Shaping a minibinder against an ASCH domain

The site on this ASCH domain-containing protein posed a problem of mixed chemistry. Leucine and phenylalanine side chains lay among acidic and basic ones, on a surface of strands, loops and a short stretch of helix. A binder had to cover the greasy parts without stranding the polar groups beside them, including those of the target's backbone.

The target sequence was: MKPLKLVLTDHWFEEIKSGHKTHEYRNFTPYWENRLQKFEFSQGYFVQFQKAYRKNPERMTFKIDNIRLVDGKNTDLHIDGLVFDIELGERIR

The starting design, a helical minibinder of 85 residues, was: DERERIREFVEEELEQLLRMQKKMSPKDLFRAMVYFIRQVARRAKIHDDRDIFDNLRRLRRAFKQGNREKLLDAFREIIQSILRR

Backbone model:
Amino acid sequence: MKPLKLVLTDHWFEEIKSGHKTHEYRNFTPYWENRLQKFEFSQGYFVQFQKAYRKNPERMTFKIDNIRLVDGKNTDLHIDGLVFDIELGERIR
Amino acid sequence: DERERIREFVEEELEQLLRMQKKMSPKDLFRAMVYFIRQVARRAKIHDDRDIFDNLRRLRRAFKQGNREKLLDAFREIIQSILRR
């Protein structure tokens, strides 16, 4: 099954790569609901991060341990409302 | 085991949702409840779409009544029904 593909800014890419950031967040919108609802969690699932939009960008792949709805106020999105919390597990590639 | 992990997920997420519901519009709360019911059912490996459809219909009916407490009560009943399986 194909991984979830997300593009990150240079800063957040490096924060995940270093292990300082173990959660990635997205707004609770119909767009993200559709993208994240299609994932099968029974066997584990993967996300591939791309470092910005550039020619031949660096990529890395992590296992997704869980997807939750959480209060976005204390996340790096700083949204007063619900956001998707993508909990990262083991790096694969 | 698997059922214990599902119960823990439900308890954590339900607590979070209940803390947040006062700040949410009725429409956003309903969307979150539908998403949550589907996720719990999926984790519990419930493959009978008839049961999920019936549960979501009951939730939608409660939503149309415009009473937040009735909506919350319906939601709790649906989640407990799924967990009893």

The binder's first helix lay along target residues Arg68 to Asp71 and reached Leu82, while its second faced target Phe28, Glu33, Asn66, Leu69 and Phe84. Each step mutated the best design so far, called the template, and was compared with it. Nothing was measured: the structures were computed, and every effect reflects how a structure prediction model rated the interface.

Step 1. R43L made the design less likely to bind, by the model. Arg43, on the binder's second helix, had formed a hydrogen bond with target Asn66. Leucine's side chain could not make such a bond, which may have been the cost, but the variant had no reliable pose in which to check. Arginine stayed.

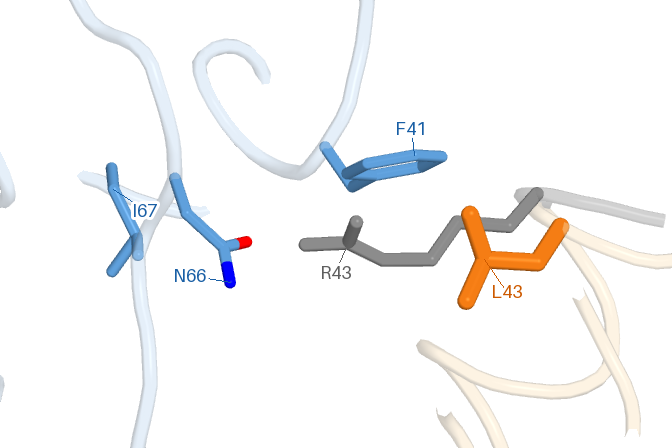
R43L near target Phe41, Asn66 and Ile67, with the old side chain gray, the new one orange and target residues blue, as in all the close-ups. Throughout, dashed lines are the polar contacts of just the one model drawn; the text counts only contacts that most of the models share.

Step 2. Y35Q and R38Q, both on the second helix, together left the design far less likely to bind in the prediction. Binder Tyr35 had rested on target Leu69 and Phe84, whereas Arg38 had only grazed target Gln37. Trading an aromatic ring for a polar amide over that hydrophobic patch was the more obvious suspect. However, the mutations were not separated and the model could not place the variant with confidence. Both were dropped.

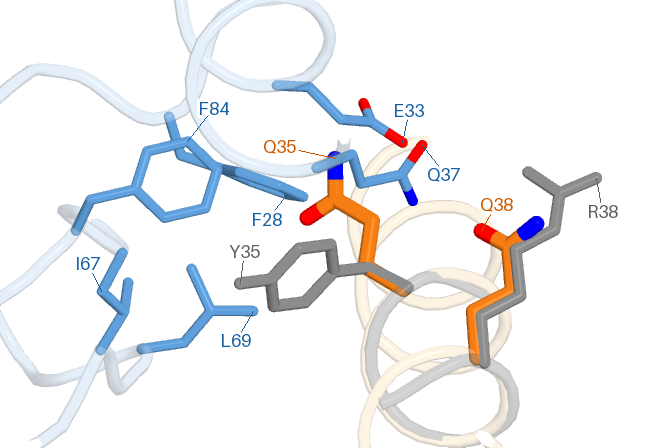
Y35Q and R38Q, laid onto the earlier design's pose, with target Gln37, Leu69 and Phe84 among the residues drawn.

Step 3. N67D left the design about as likely to bind, by the model. This position lay in a binder loop, and neither asparagine nor aspartate kept any steady contact with the target. The added negative charge apparently had nothing to act on, and the template stood.

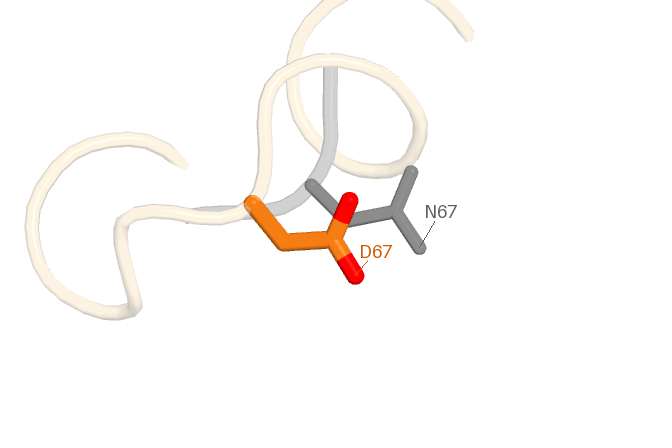
N67D, with no target residue close enough to be drawn.

Step 4. Y35W produced a design that the model judged more likely to bind. Tryptophan kept the tyrosine's contacts with target Leu69 and Phe84 and extended them to Glu33, Leu36, Gln37 and Ile67. The larger ring system seemed to span the gap between the target's helix and its strands, covering surface that tyrosine had not reached. This became the template.

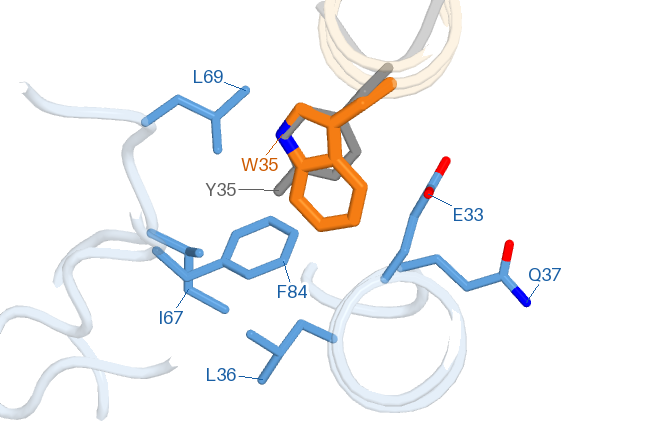
Y35W among target Glu33, Leu36, Gln37, Ile67, Leu69 and Phe84.

Step 5. With E13Q, on the first helix, the design became far more likely to bind, by the model. Binder Glu13 had lain against target Arg68, formed a salt bridge with it and hydrogen-bonded to the backbone of Leu69. Glutamine gave up the salt bridge, kept the rest and also packed against Leu69. A neutral amide, able both to donate and to accept hydrogen bonds, plausibly suited this strand better than a carboxylate, which is costly to shield from water. Elsewhere, binder Ile6 met target Phe41, and binder Arg38 and Gln39 engaged target Gln37, although binder Gln16 lost its bond to the backbone of target Asp71. Gln13 was carried forward.

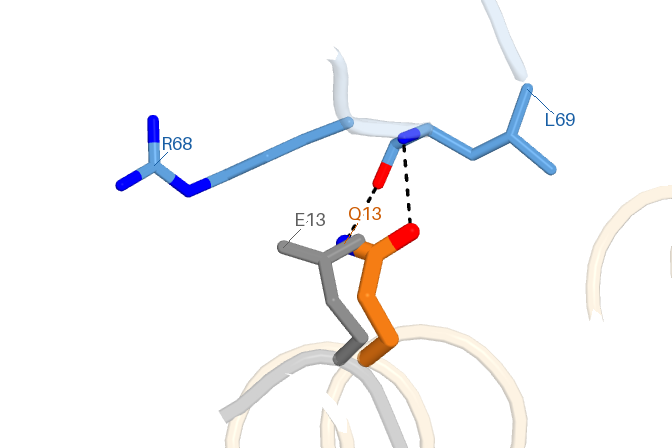
E13Q beside target Arg68 and Leu69.

Step 6. M24I made no appreciable difference to how likely the design was to bind in the model. From the loop after the binder's first helix, either hydrophobic side chain leaned on target Leu82. The salt bridge from binder Lys23 to target Asp80 disappeared, as did bonds from binder Gln39 to target Gln37 and Phe39, with no evident net cost. Methionine was retained.

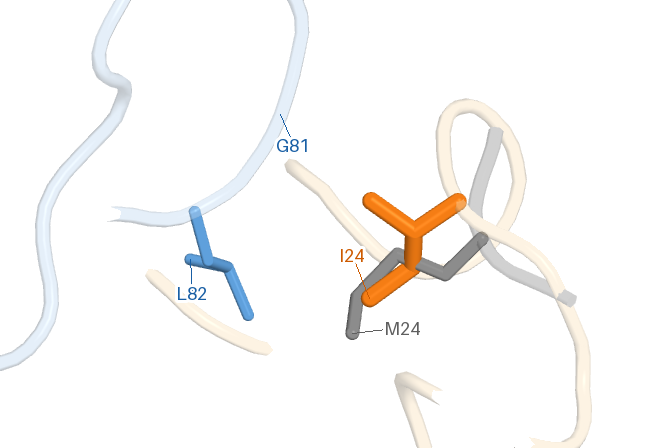
M24I next to target Gly81 and Leu82.

Step 7. After F9Y, the design was predicted to be about as likely to bind as before. Phe9, on the binder's first helix, had only brushed target Phe41, Asn66 and Ile67. Tyrosine packed against Asn66 and hydrogen-bonded to the backbone of Ile67, and new bonds joined binder Trp35 to target Glu33 and binder Gln39 to target Gln37. These may have merely replaced bonds to water. The template did not change.

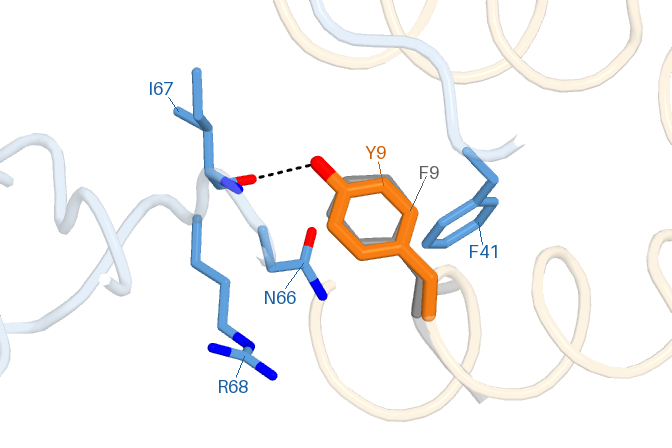
F9Y near target Phe41, Asn66, Ile67 and Arg68.

Step 8. W35F yielded a design far less likely to bind, by the model. Phenylalanine still covered target Leu69 and Phe84 and touched Gln37, but it no longer reached Glu33 or Ile67. Binder Arg5 and Ile6 also came away from target Phe41, and binder Arg31 lost its bond to the backbone of target Phe28. Taken with the tyrosine comparison, this suggested that the site needed the breadth of tryptophan, beyond simply an aromatic ring. Trp35 stayed.

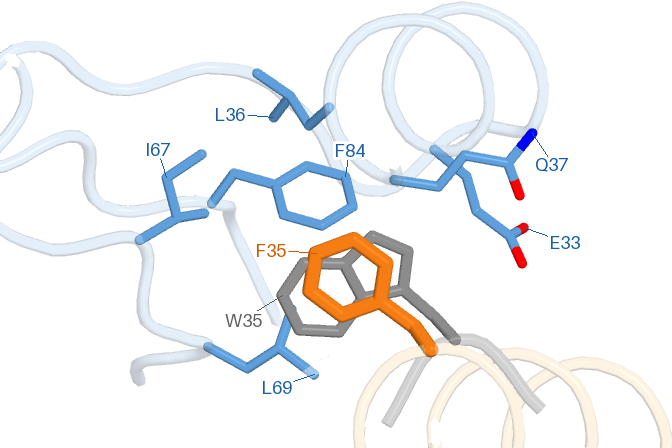
W35F among target Glu33, Leu36, Gln37, Ile67, Leu69 and Phe84.

Step 9. R42Y, late in the second helix, left the design neither more nor less likely to bind in the model's view. Arginine had lain against target Lys38 and Glu40, and tyrosine added Phe39 of the same loop. Binder Lys45 gained a salt bridge to target Glu40 and Trp35 bonded to the backbone of target Leu36, while binder Gln39 lost a bond to target Gln37. The position seemed able to do without its charge, but tyrosine was not adopted.

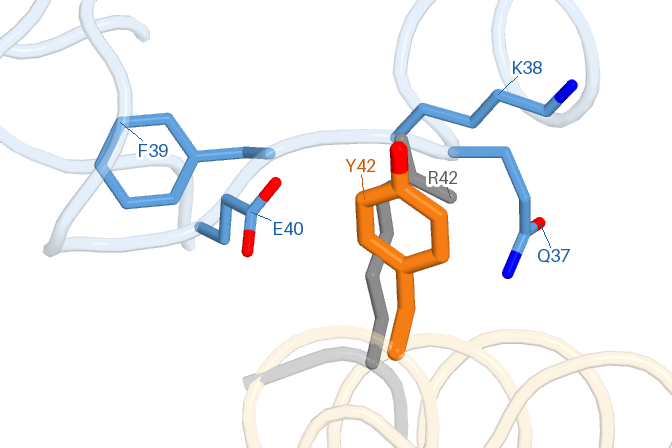
R42Y against target Gln37, Lys38, Phe39 and Glu40.

Step 10. Combining F9Y and R42Y gave a design about as likely to bind as the template, by the model. Each tyrosine repeated its earlier contacts, Tyr9 with target Asn66 and Ile67, and Tyr42 with target Lys38 to Glu40. Binder Trp35 gained contacts with target Glu33 and Leu36, but binder Ile6 left target Phe41 and binder Gln39 lost hydrogen bonds. The pair revealed no hidden benefit and was set aside.

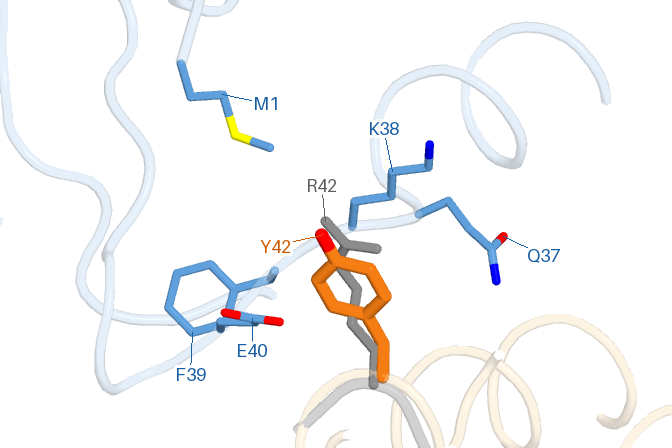
R42Y in the double mutant, with target Gln37, Lys38, Phe39 and Glu40 among the residues drawn.

Step 11. R42H with R43Y made the design far less likely to bind, according to the model. Binder Arg43 had packed on target Phe39 and Phe41 while hydrogen-bonding to Asn66 and the backbone of Ile67. Tyrosine kept only the Phe41 contact. His42, meanwhile, lost target Lys38 and scarcely met Glu40, and binder Ile6, Arg38 and Gln39 also lost contacts. The result fitted a need for arginine at 43, though the blame could not be divided between the mutations. Both arginines remained.

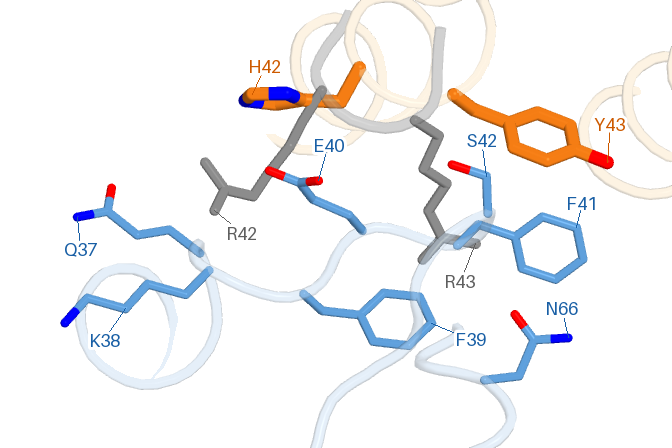
R42H and R43Y beside target residues Gln37 to Ser42 and Asn66.

Step 12. D1S left the design just about as likely to bind, by the model. The binder's first residue had no lasting contact with the target as either aspartate or serine, so removing its acidic side chain probably went unfelt at the interface. It was not kept.

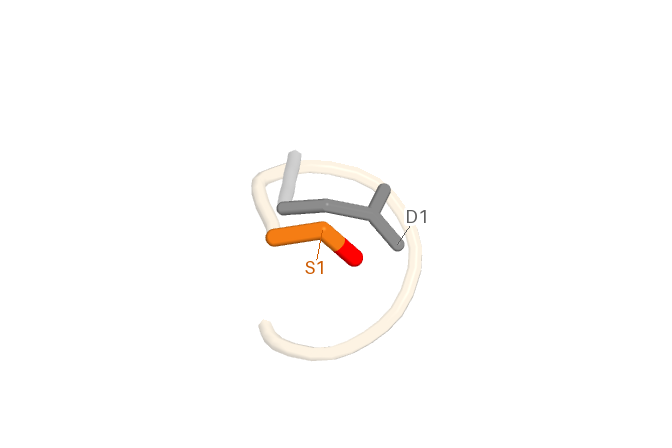
D1S, with no target residue near enough to appear.

Step 13. F36V and N55Y together made the design more likely to bind in the prediction. On the binder's second helix, Phe36 had made no steady target contact, and valine just skimmed target Leu69. Position 55, on the third helix, had no steady contact before or after, and binder Gln39 lost a bond to target Gln37. The contacts did not explain the gain. A change in the binder's own packing was possible, but neither mutation could be credited alone. Both entered the template.

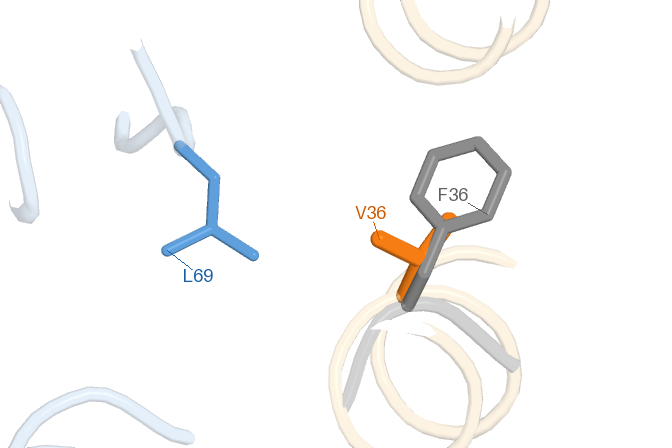
F36V near target Leu69.

Step 14. With D28N, the model found the design no more or less likely to bind. This residue on the binder's second helix only grazed target Phe28, whether as an acid or an amide. Neutralizing a charge at so slight a contact appeared to matter little, and aspartate stayed.

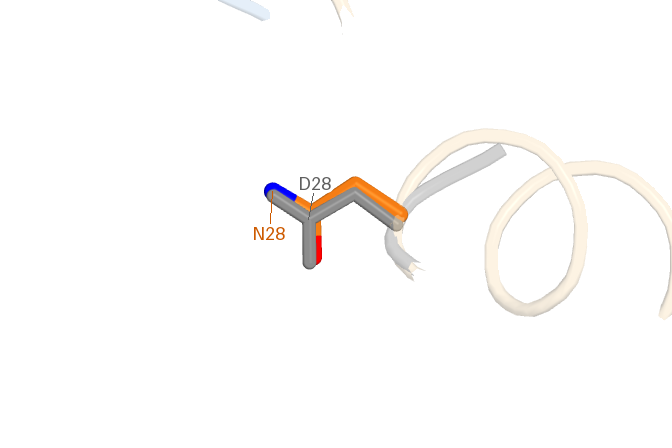
D28N, shown without target residues because none is close enough.

Step 15. F9L left the design far less likely to bind, by the model. Binder Phe9 had made only light contact with target Asn66, Ile67 and Arg68, and leucine still brushed Asn66 and Arg68. More changed nearby: binder Arg5 and Ile6 lost target Phe41, and binder Arg42 lost target Lys38. Since tyrosine had been tolerated, an aromatic ring here may have helped seat the neighboring residues. Phenylalanine was kept.

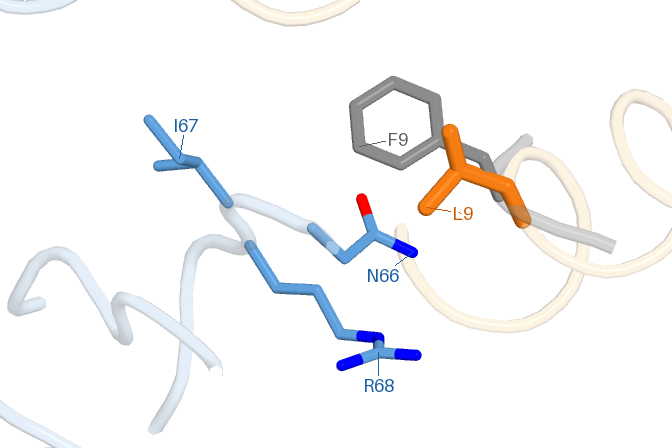
F9L beside target Asn66, Ile67 and Arg68.

Step 16. M20D and A32L, made together, gave a design predicted to be far less likely to bind. Met20, on the binder's first helix, had covered target Asp71, Gly81 and Leu82, whereas aspartate hardly reached Leu82. On the second helix, Leu32 kept the alanine's contact with target Phe28 and added Leu69 and Leu82. Binder Lys23 lost its salt bridge to target Asp80, and binder Lys45 its bond to target Ser42. A new acid near target Asp71 and Asp80 could have been repelled, or the leucine could have crowded the interface. The pair could not distinguish these explanations and was discarded.

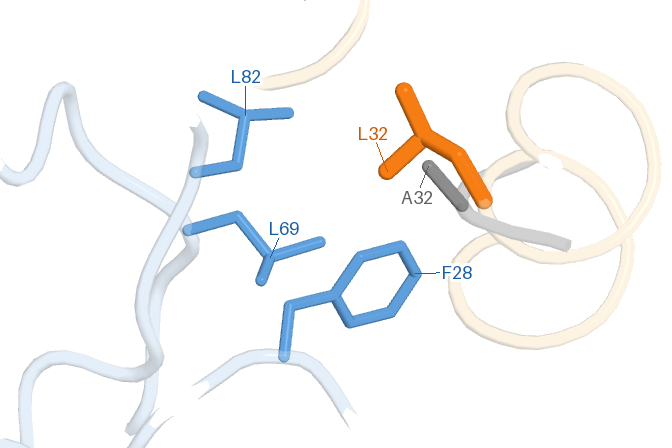
A32L in the double mutant, near target Phe28, Leu69 and Leu82.

Step 17. R43A made the design less likely to bind, by the model. Alanine still touched target Phe41 but lost Phe39 and the hydrogen bonds to Asn66 and Ile67. Binder Phe9 gained contact with target Phe41, while binder Arg38 and Gln39 let go of target Gln37. Alongside the leucine result, this suggested that arginine's reach and polar tip both mattered. It stayed in the template.

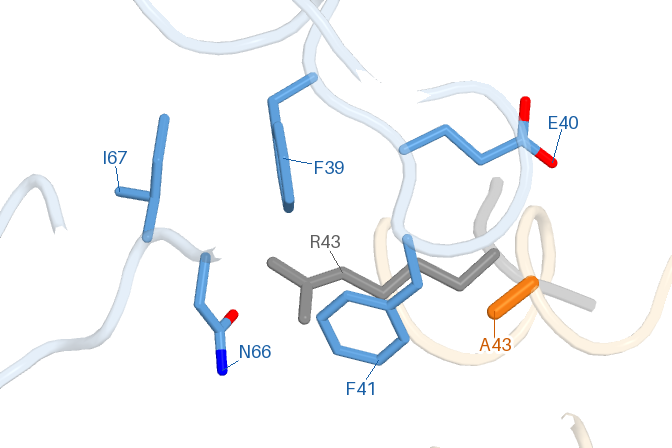
R43A near target Phe39, Glu40, Phe41, Asn66 and Ile67.

Step 18. F9I rendered the design far less likely to bind in the model. Of the phenylalanine's light contacts, isoleucine retained only target Asn66. Binder Ile6 again lost target Phe41, and binder Arg43 lost target Phe39 and its bond to the backbone of Ile67. As with leucine, a hydrophobic side chain without the ring seemed unable to support its neighbors. Phe9 remained.

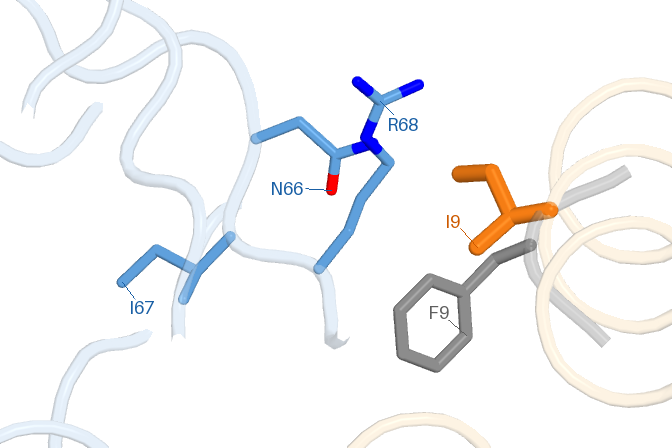
F9I beside target Asn66, Ile67 and Arg68.

Step 19. E12F left the design about equally likely to bind, by the model. Glu12, on the binder's first helix, had formed a salt bridge with target Arg68. Phenylalanine instead packed against Arg68 and Val70, and binder Phe9 also settled against Arg68. New packing apparently balanced the lost charge pair, and the template was unchanged.

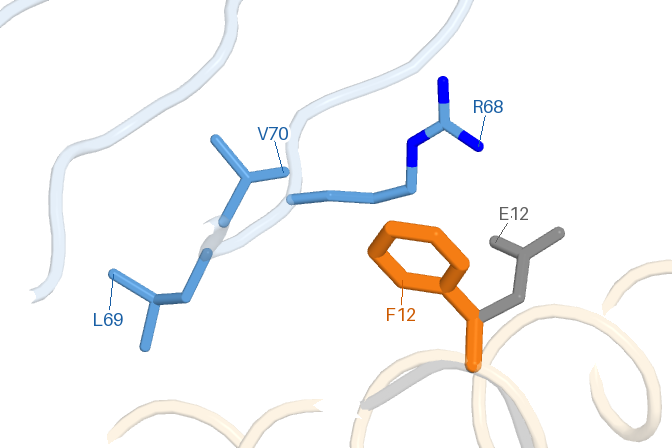
E12F near target Arg68, Leu69 and Val70.

The best design overall came from step 13 and carried E13Q, Y35W, F36V and N55Y. By the model, it was far more likely to bind than the starting design, and its interface was predicted with confidence.

Its sequence was: DERERIREFVEEQLEQLLRMQKKMSPKDLFRAMVWVIRQVARRAKIHDDRDIFDYLRRLRRAFKQGNREKLLDAFREIIQSILRR

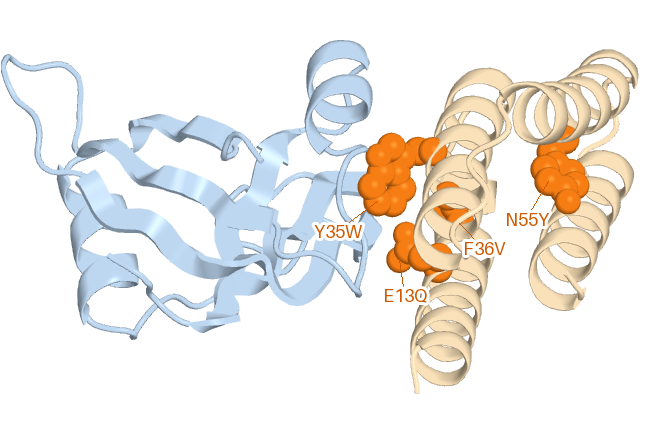
The whole final complex, with the target pale blue, the binder pale orange and the side chains that differ from the start as orange spheres.

For this target, the predictions favored a broad tryptophan at binder position 35, over target Ile67, Leu69 and Phe84, and a neutral glutamine at 13, against the backbone of target Leu69. They favored arginine at 43, reaching target Asn66 and Ile67, and an aromatic ring at 9, despite its light contacts. Val36 and Tyr55 were favored as a pair, for reasons the contacts left open. Methionine at 20 and alanine at 32 were best left in place, though they were only tested together. Binder positions 12, 24 and 42 each accepted an alternative that still packed against the target.

The predictions argued against smaller rings at 35, glutamate at 13, leucine or isoleucine at 9, and nonpolar replacements at 43. Additional hydrogen bonds or salt bridges were no guarantee of better predicted binding. What the model appeared to reward was a well-covered hydrophobic patch, with suitable polar partners for the target strand running beside it.